Researcher: Which surface of the target does the binder cover?

Modeller: A mostly helical patch, with its neighbouring loops, on a carrier domain-containing protein from Nocardiaceae. Every structure and outcome here comes from prediction, with no measurement of binding behind it.

Researcher: The target sequence is: MSNDRGVIAETITSILSQRPTGAALLMPGAKLSAELGFSSLEFAELSAQLEDVFGHDPYSAGQFPDTVDGIAEYYEQVSAPGASR

The starting design, a 93-residue minibinder, is: DASSARDRLQIVEALQNILDEVIEKRGSKSERGLQRLEAGFQGLVEAAETDPSNEEFLRHVRDFLEALLDLTDDARSRRLARKLRTIIEALAR

The predicted pose of the binder on its target:
């Protein structure tokens, strides 16, 4: 629960480490597309790995969060404690 | 526009990478399957370069990915192809 951001960050770091250069560090708040240059294939890998960990992922649900916080918010909202629709 | 063309080029590159991986792992046992993949990829490249319609581009992407899924039995490659289809459709909106 509170470790969701850590797991998400580790997943993204694992994908970055597969690059030939091994180059980019995942800074807090980094944007996957605009700053880290995630390709469509890297987003697909992220989608698959998040699904492995959480059982679902935002990209398959039609959302496109571009930060660790945005991904974490997706998971928080789908388990929201409020009774709203 | 220019950002849409860049997105299409990124998609083509991602599909090329998956195609290359599948061909290497598959070992070229299905000649007709490979011919279908090559023809589909060529149609996809032409659509990305000349066709402004996202709907037609996405149809070529879908056809290519279906042919790729029909050719490969590698679970990782199949899962990535499905996820890539979802990503591509979201980016093309």
């Amino acid at each position: 629960m509170s470790n969701d951001r850590g797991v998400i960050a580790e997943t993204i770091t694992s994908i970055l480490s597969q690059r030939p250069t091994g180059a980019a560090l995942l800074m807090p708040g980094a944007k996957l597309s605009a700053e880290l240059g995630f390709s469509s294939l890297e987003f697909a890998e992220l989608s698959a790995q998040l699904e492995d960990v959480f059982g679902h992922d935002p990209y398959s649900a039609g959302q496109f969060p571009d930060t660790v916080d945005g991904i974490a918010e997706y998971y928080e909202q789908v388990s929201a404690p409020g009774a709203s629709r | 526009d220019a950002s849409s063309a860049r997105d299409r080029l990124q998609i083509v590159e991602a599909l090329q990478n998956i195609l290359d991986e599948v061909i290497e792992k598959r070992g070229s046992k299905s000649e007709r399957g490979l011919q279908r993949l090559e023809a589909g990829f060529q149609g996809l490249v032409e659509a990305a370069e000349t066709d402004p319609s996202n709907e037609e581009f996405l149809r070529h992407v879908r056809d290519f990915l279906e042919a790729l899924l029909d050719l490969t039995d590698d679970a990782r490659s199949r899962r990535l192809a499905r996820k890539l289809r979802t990503i591509i459709e979201a980016l093309a909106r």

The first candidate makes the binder mutations R79Y and L80F, both in helix 4. What happens?

Modeller: The model cannot place the starting design reliably, so neither old residue has known contacts. The pair is predicted to be harmful. With the aromatic rings, the placement is still uncertain, which leaves no structural explanation.

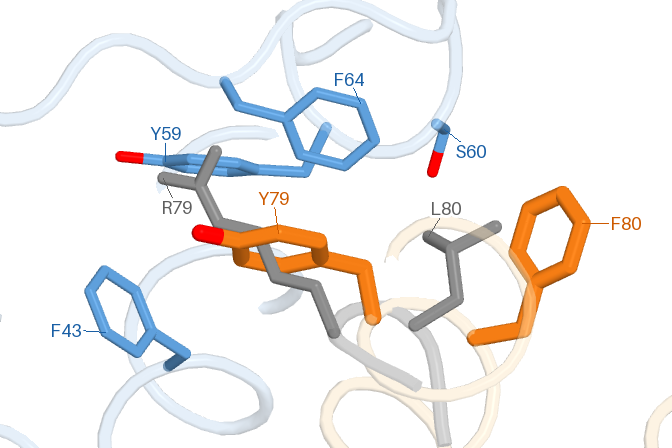
R79Y and L80F near target F43, Y59, S60 and F64, with the old binder laid onto the new pose; old side chains are gray, new ones orange and target residues blue. These views use one predicted model apiece and draw its polar contacts as dashes; the text goes by what most predictions agree on, which may be fewer bonds.

Researcher: What about R79D, reversing the charge there?

Modeller: Against the same unplaced start, predicted affinity falls. This candidate has no dependable pose either.

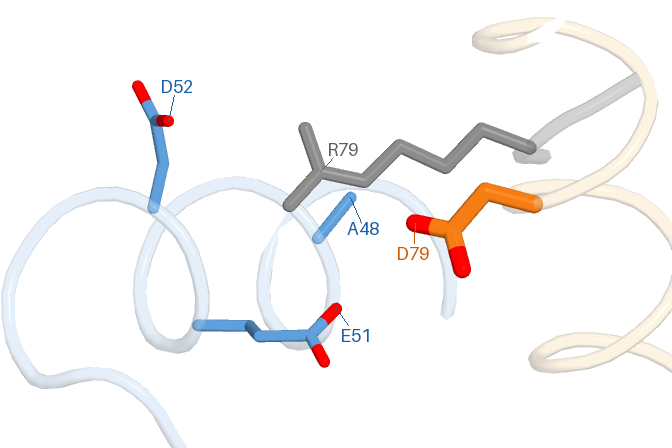
R79D with target A48, E51 and D52.

Researcher: And K83Y with A90L, further along helix 4?

Modeller: Neither old residue has an established partner. By the model, this candidate is less likely to bind. Its position remains unresolved, and the two effects cannot be separated.

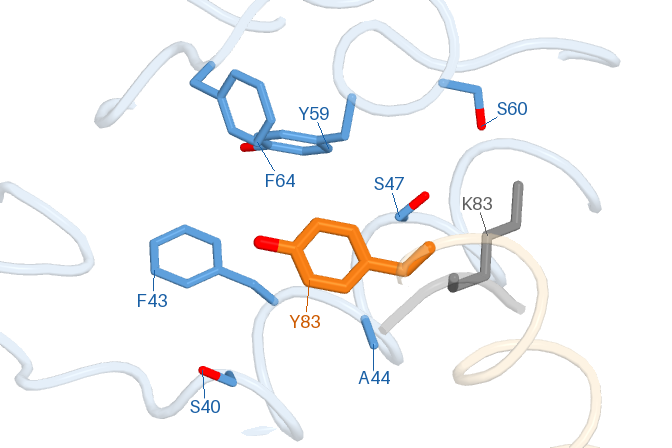
K83Y with target residues including F43, A44, S47 and Y59.

Researcher: Suppose R79Y is paired with R93Q, in the binder's terminal loop?

Modeller: That removes positive charges whose partners are unknown, and it is predicted to be harmful. There is again no trustworthy interface to interpret.

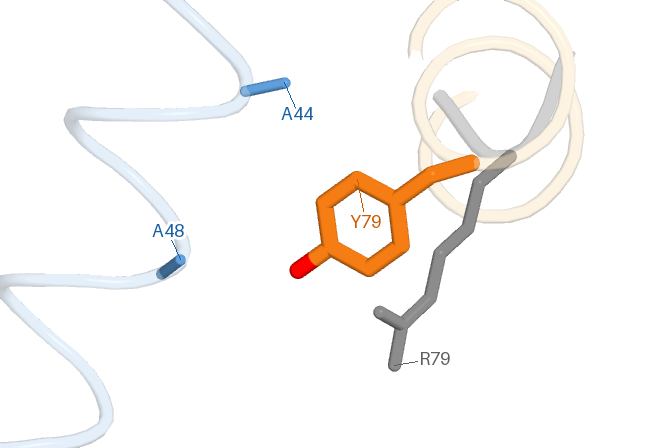
R79Y near target A44 and A48, with the old binder laid onto the new pose.

Researcher: How do L80V and A90S fare?

Modeller: These shrink one helix 4 side chain and make another polar, with no known contacts for either. Predicted affinity falls, and the docking stays too uncertain to say why. The start remains the best design so far.

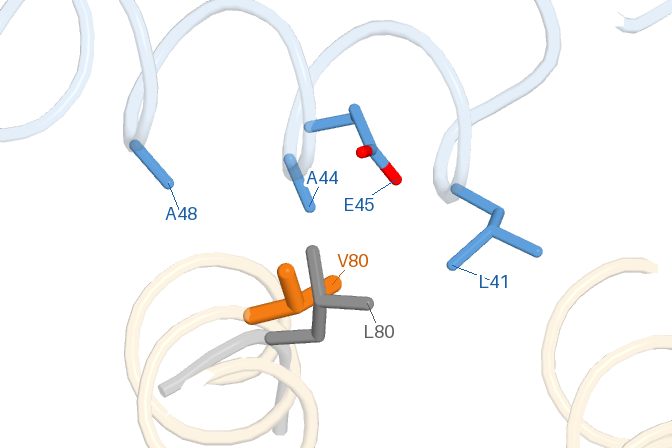
L80V with target L41, A44, E45 and A48.

Researcher: What does Q10D do, over in helix 1?

Modeller: Q10 has no defined partner in the start. With this mutation the design is far more likely to bind, by the model, and it takes a definite pose. D10 rests against target S39 and S40, hydrogen bonding to both the side chain and backbone of S40. That serine begins a helix, where exposed backbone NH groups suit a short, negatively charged acceptor, so D10 probably anchors the binder. This becomes the best design so far.

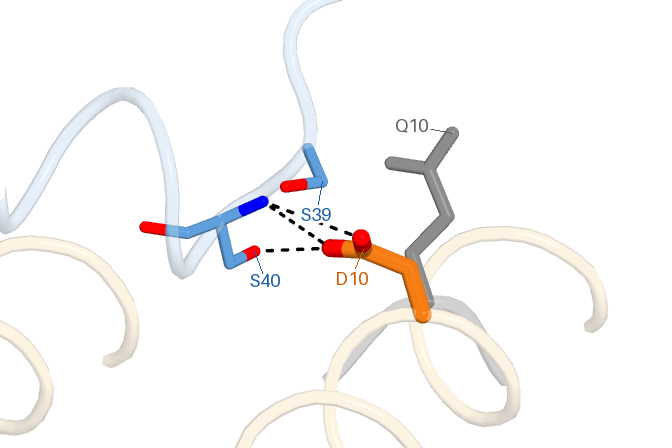
Q10D with target S39 and S40.

Researcher: Keeping D10, what if we add A14S and A90L?

Modeller: Binder A14 lies against target L41, and A90 against target F64. Predicted affinity rises. S14 stays against L41 and adds a hydrogen bond to its backbone, while L90 meets target Y59 and G62 in place of F64. Binder L84 also gains contact with L41. The extra hydrogen bond or the larger nonpolar surface could be responsible. Both mutations carry forward into the best design so far.

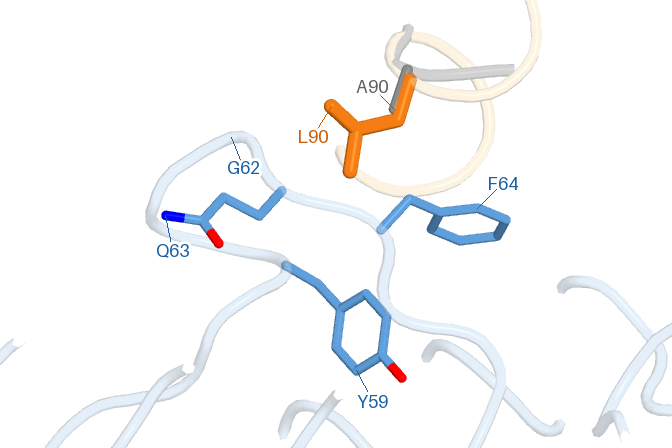
A90L with target Y59, G62, Q63 and F64.

Researcher: From there, what about S14R with R79A?

Modeller: S14 has that backbone bond to target L41. R79 lies on target A48, hydrogen bonds to its backbone and forms salt bridges with E51 and D52. The pair is predicted to be very harmful, and the model can no longer place the binder. Arginine may crowd position 14, and alanine cannot pair with the acids, but either could be the main cause.

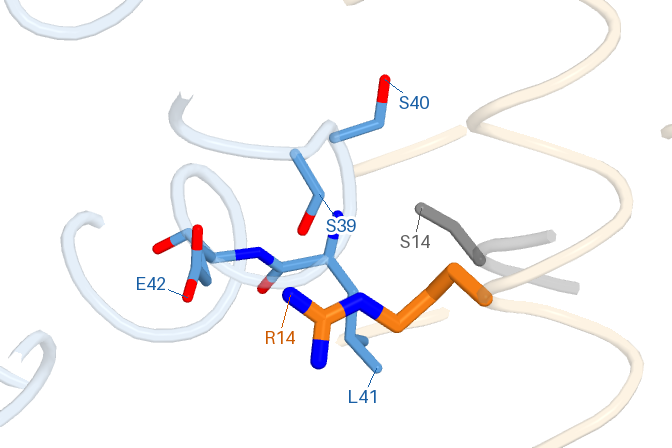
S14R near target S39, S40, L41 and E42, with the variant laid onto the earlier design's pose.

Researcher: And R79N with I87W?

Modeller: R79 holds the same acids, and I87 nestles among target S40, F43, A44, Y59 and F64. This candidate is less likely to bind, by the model. N79 has only a hydrogen bond to E51. W87 gains a hydrogen bond to S40 and keeps its aromatic neighbours, but loses A44. The missing salt bridges or a poorer fit of the large ring may outweigh the new bonds.

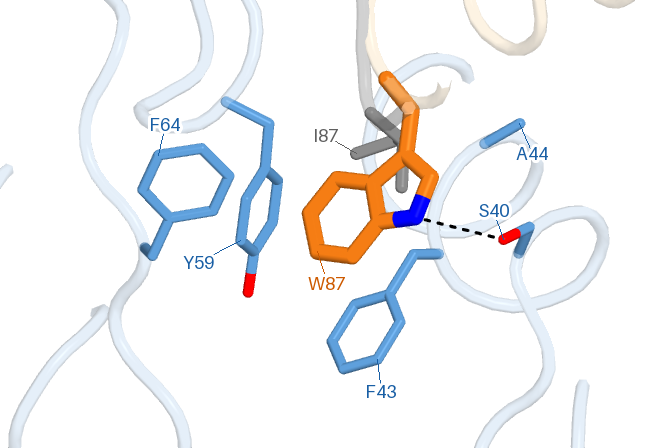
I87W with target S40, F43, A44, Y59 and F64.

Researcher: What comes of E21R and T86I?

Modeller: E21, in helix 1, has no persistent partner, and T86, in helix 4, only grazes target Y59 and S60. Predicted affinity is about unchanged. R21 forms a salt bridge with target E45, and I86 settles against S60. These may be peripheral contacts that add little, and neither mutation is kept.

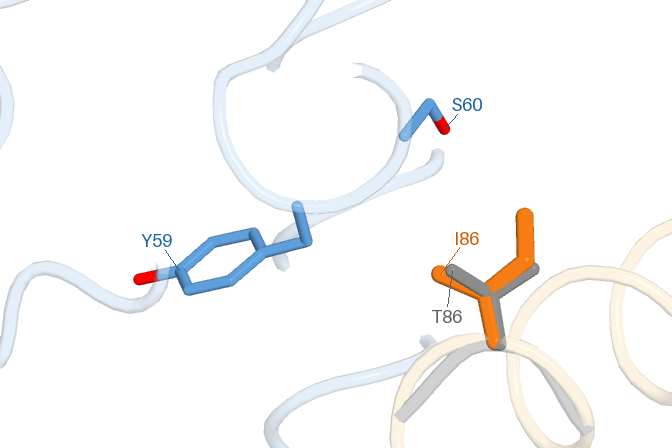
T86I with target Y59 and S60.

Researcher: What about R79K by itself?

Modeller: It replaces the arginine that contacts target A48, E51 and D52, and it is predicted to be harmless, though no improvement. Lysine loses the backbone hydrogen bond but still lies on A48 and bridges to both acids. That suggests a long, positive side chain matters more than that bond. The best design so far keeps R79.

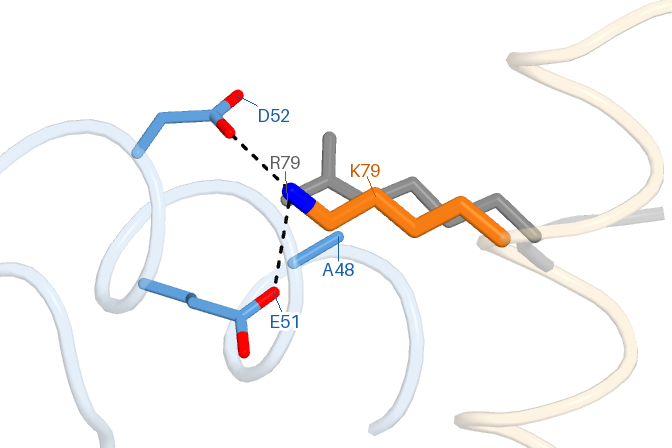
R79K with target A48, E51 and D52.

Researcher: How about K83F with I87V?

Modeller: K83 runs along target A44, S47 and A48, makes salt bridges with E51 and D57, and hydrogen bonds to S60. I87 sits in the patch around F43, Y59 and F64. Predicted affinity falls sharply, and no reliable pose remains. Phenylalanine cannot replace the lysine's polar bonds, and valine may underfill the patch, though their shares are unknown.

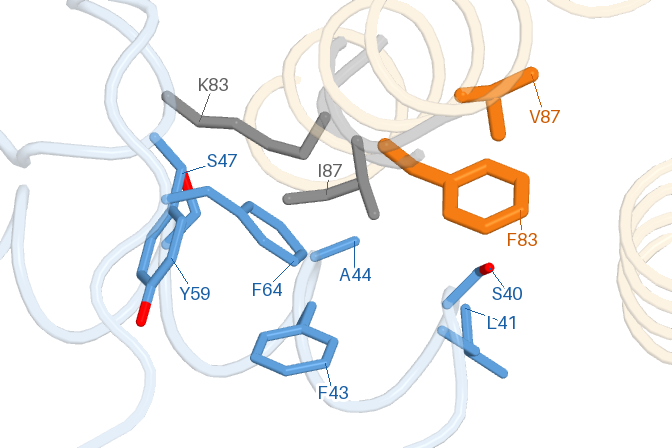
K83F and I87V with target residues including F43, A44, S47, Y59 and F64.

Researcher: And S14P with R76L?

Modeller: S14 bonds to the backbone of target L41, while R76, in helix 4, forms a salt bridge with target E45. By the model, the result is far less likely to bind, and its placement becomes uncertain. Proline lacks the hydroxyl and may distort helix 1, and leucine has no charge to offer E45.

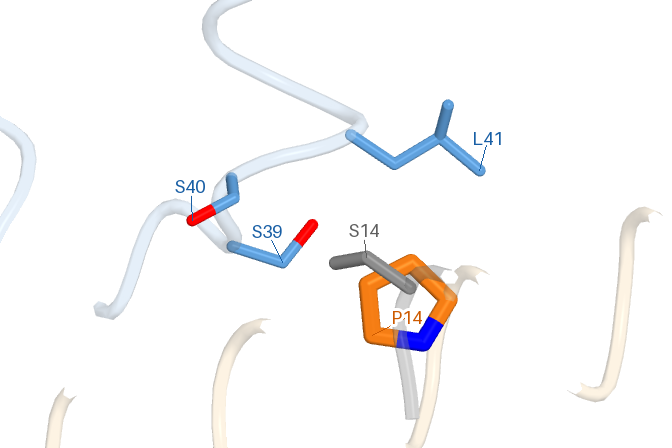
S14P near target S39, S40 and L41, with the variant laid onto the earlier design's pose.

Researcher: Does I18L change anything?

Modeller: I18, in helix 1, makes no consistent contact with the target. Predicted affinity stays about level. L18 just brushes target L41, probably too lightly to matter, and the mutation is not carried forward.

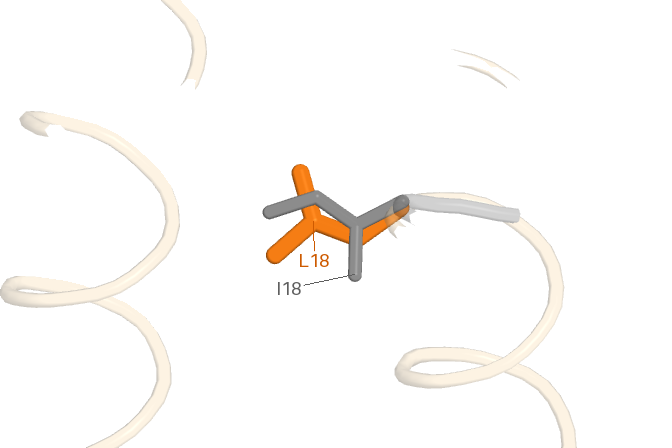
I18L, with no target residue close enough to be drawn.

Researcher: What if S14M is combined with R79Y?

Modeller: The old residues bond to target L41 and to A48, E51 and D52, respectively. This combination is predicted to be very harmful, and the model finds no convincing arrangement. As with S14R and R79A, added bulk at 14 comes with lost charge at 79, and either might explain it.

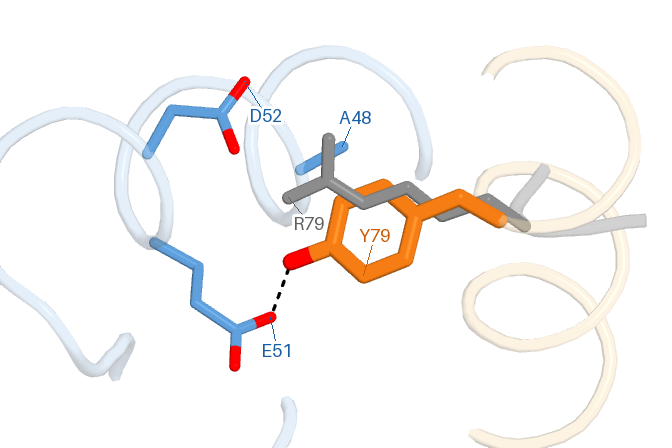
R79Y with target A48, E51 and D52.

Researcher: What about S14N with R76M?

Modeller: S14 engages target L41, and R76 pairs with target E45. Predicted affinity falls steeply. N14 still touches L41 but hydrogen bonds to target S39 instead, and M76 has no lasting contact. Binder D10 also loses its contact with S39 and its hydrogen bonds to S40. Asparagine may displace that anchor, although losing the salt bridge could also shift the binder.

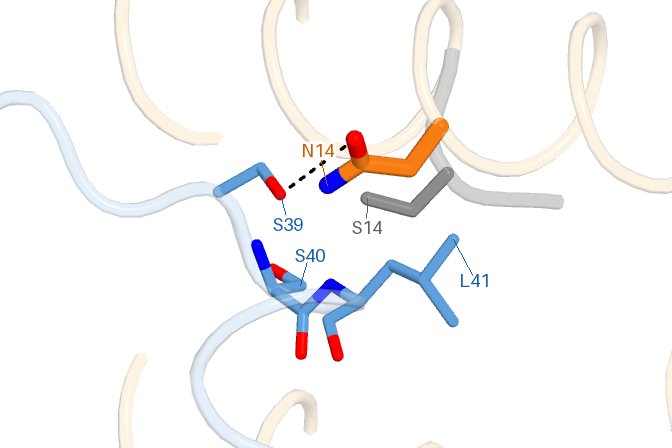
S14N with target S39, S40 and L41.

Researcher: And R76L alone?

Modeller: This changes only the arginine paired with target E45. The candidate is far less likely to bind, by the model. L76 finds no stable partner, which suggests the salt bridge is important. Losing R76 could therefore account for much of the damage in both earlier pairs that replaced it, so they say less about position 14.

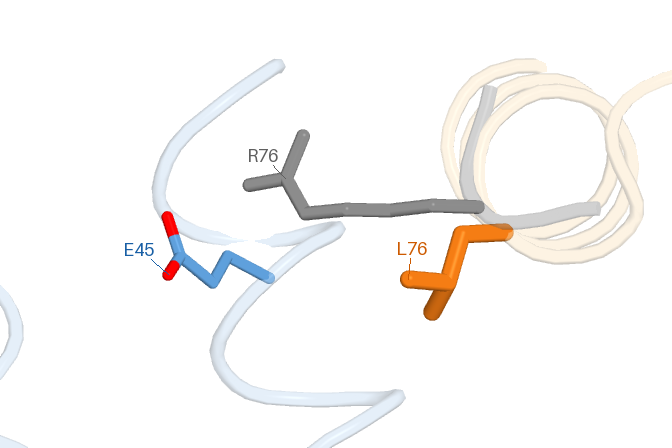
R76L with target E45.

Researcher: How do D10E and K83S fare together?

Modeller: D10 hydrogen bonds to target S40, and K83 reaches E51, D57 and S60 across the target helix. The mutations are predicted to be strongly harmful. E10 touches only S39, and S83 only A44. Binder R79 also loses its bonds to E51 and the A48 backbone. Glutamate may be too long for the anchoring geometry despite its charge, and serine too short and uncharged to hold the acids.

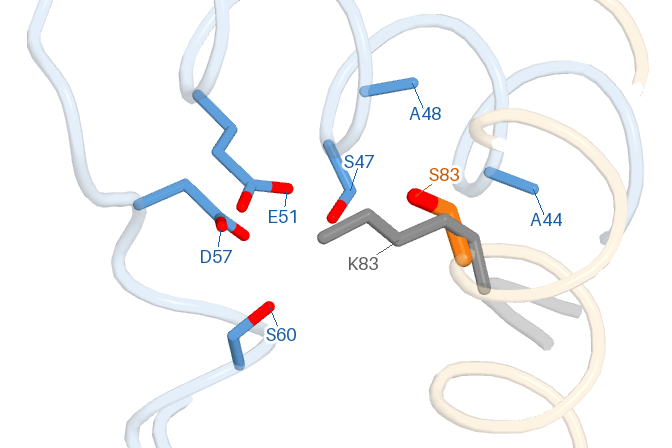
K83S with target A44, S47, A48, E51, D57 and S60.

Researcher: And S14D with K83M?

Modeller: S14 bonds to the backbone of target L41, and K83 bridges to target E51 and D57. Predicted affinity falls a long way, and the pose is no longer dependable. Methionine has roughly lysine's length without its charge, while aspartate puts a negative charge near binder D10 and an acidic target surface. Either could be costly.

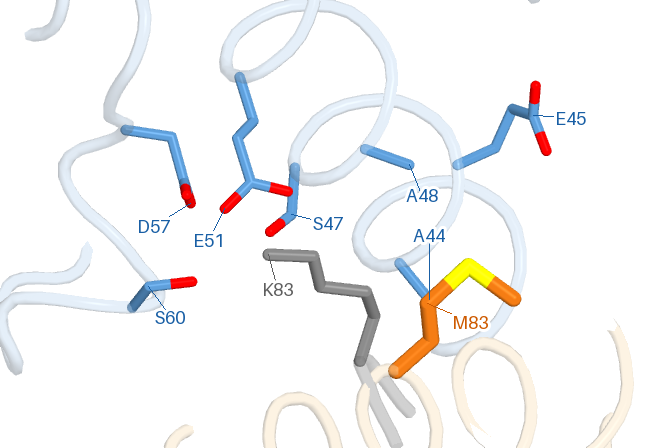
K83M near target residues including S47, E51, D57 and S60, with the variant laid onto the earlier design's pose.

Researcher: Which design is best overall?

Modeller: The one carrying Q10D, A14S and A90L. By the model, it is far more likely to bind than the start, and its interface is predicted with confidence.

Its sequence is: DASSARDRLDIVESLQNILDEVIEKRGSKSERGLQRLEAGFQGLVEAAETDPSNEEFLRHVRDFLEALLDLTDDARSRRLARKLRTIIELLAR

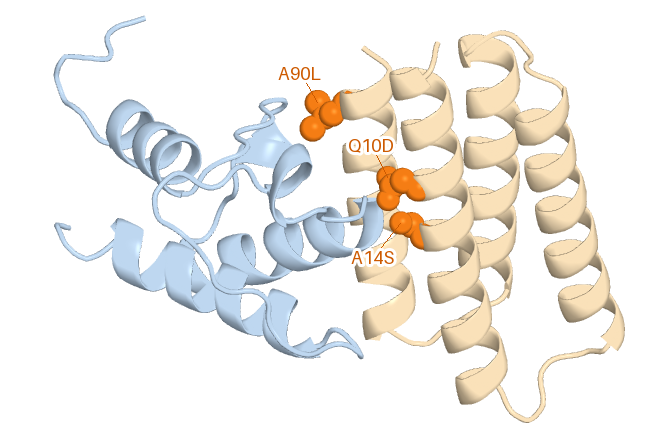
The final complex, with the target pale blue, the binder pale orange and the side chains that differ from the start as orange spheres.

Researcher: So what does this target want from a binder?

Modeller: In helix 1, the predictions favor aspartate at binder position 10, hydrogen bonded to target S40, and a small residue such as serine at 14, beside L41.

Along helix 4, they favor long, positive side chains facing the target's acids: R76 for E45, arginine or lysine at 79 for E51 and D52, and K83 for E51 and D57. Nonpolar residues complete that face, with L80 and L84 around target L41, A44 and E45, I87 among F43, Y59 and F64, L90 on Y59 and G62, and L91 on F64. Binder R93 bonds to the backbone of G62. These supporting residues are read mainly from the modelled pose.

The predictions argue most directly against removing the charge at 76. They also disfavor uncharged residues at 79 or 83, glutamate at 10, larger residues or proline at 14, and resizing I87, though that evidence comes from paired mutations. Extra contacts at 18, 21 and 86 bring no predicted gain.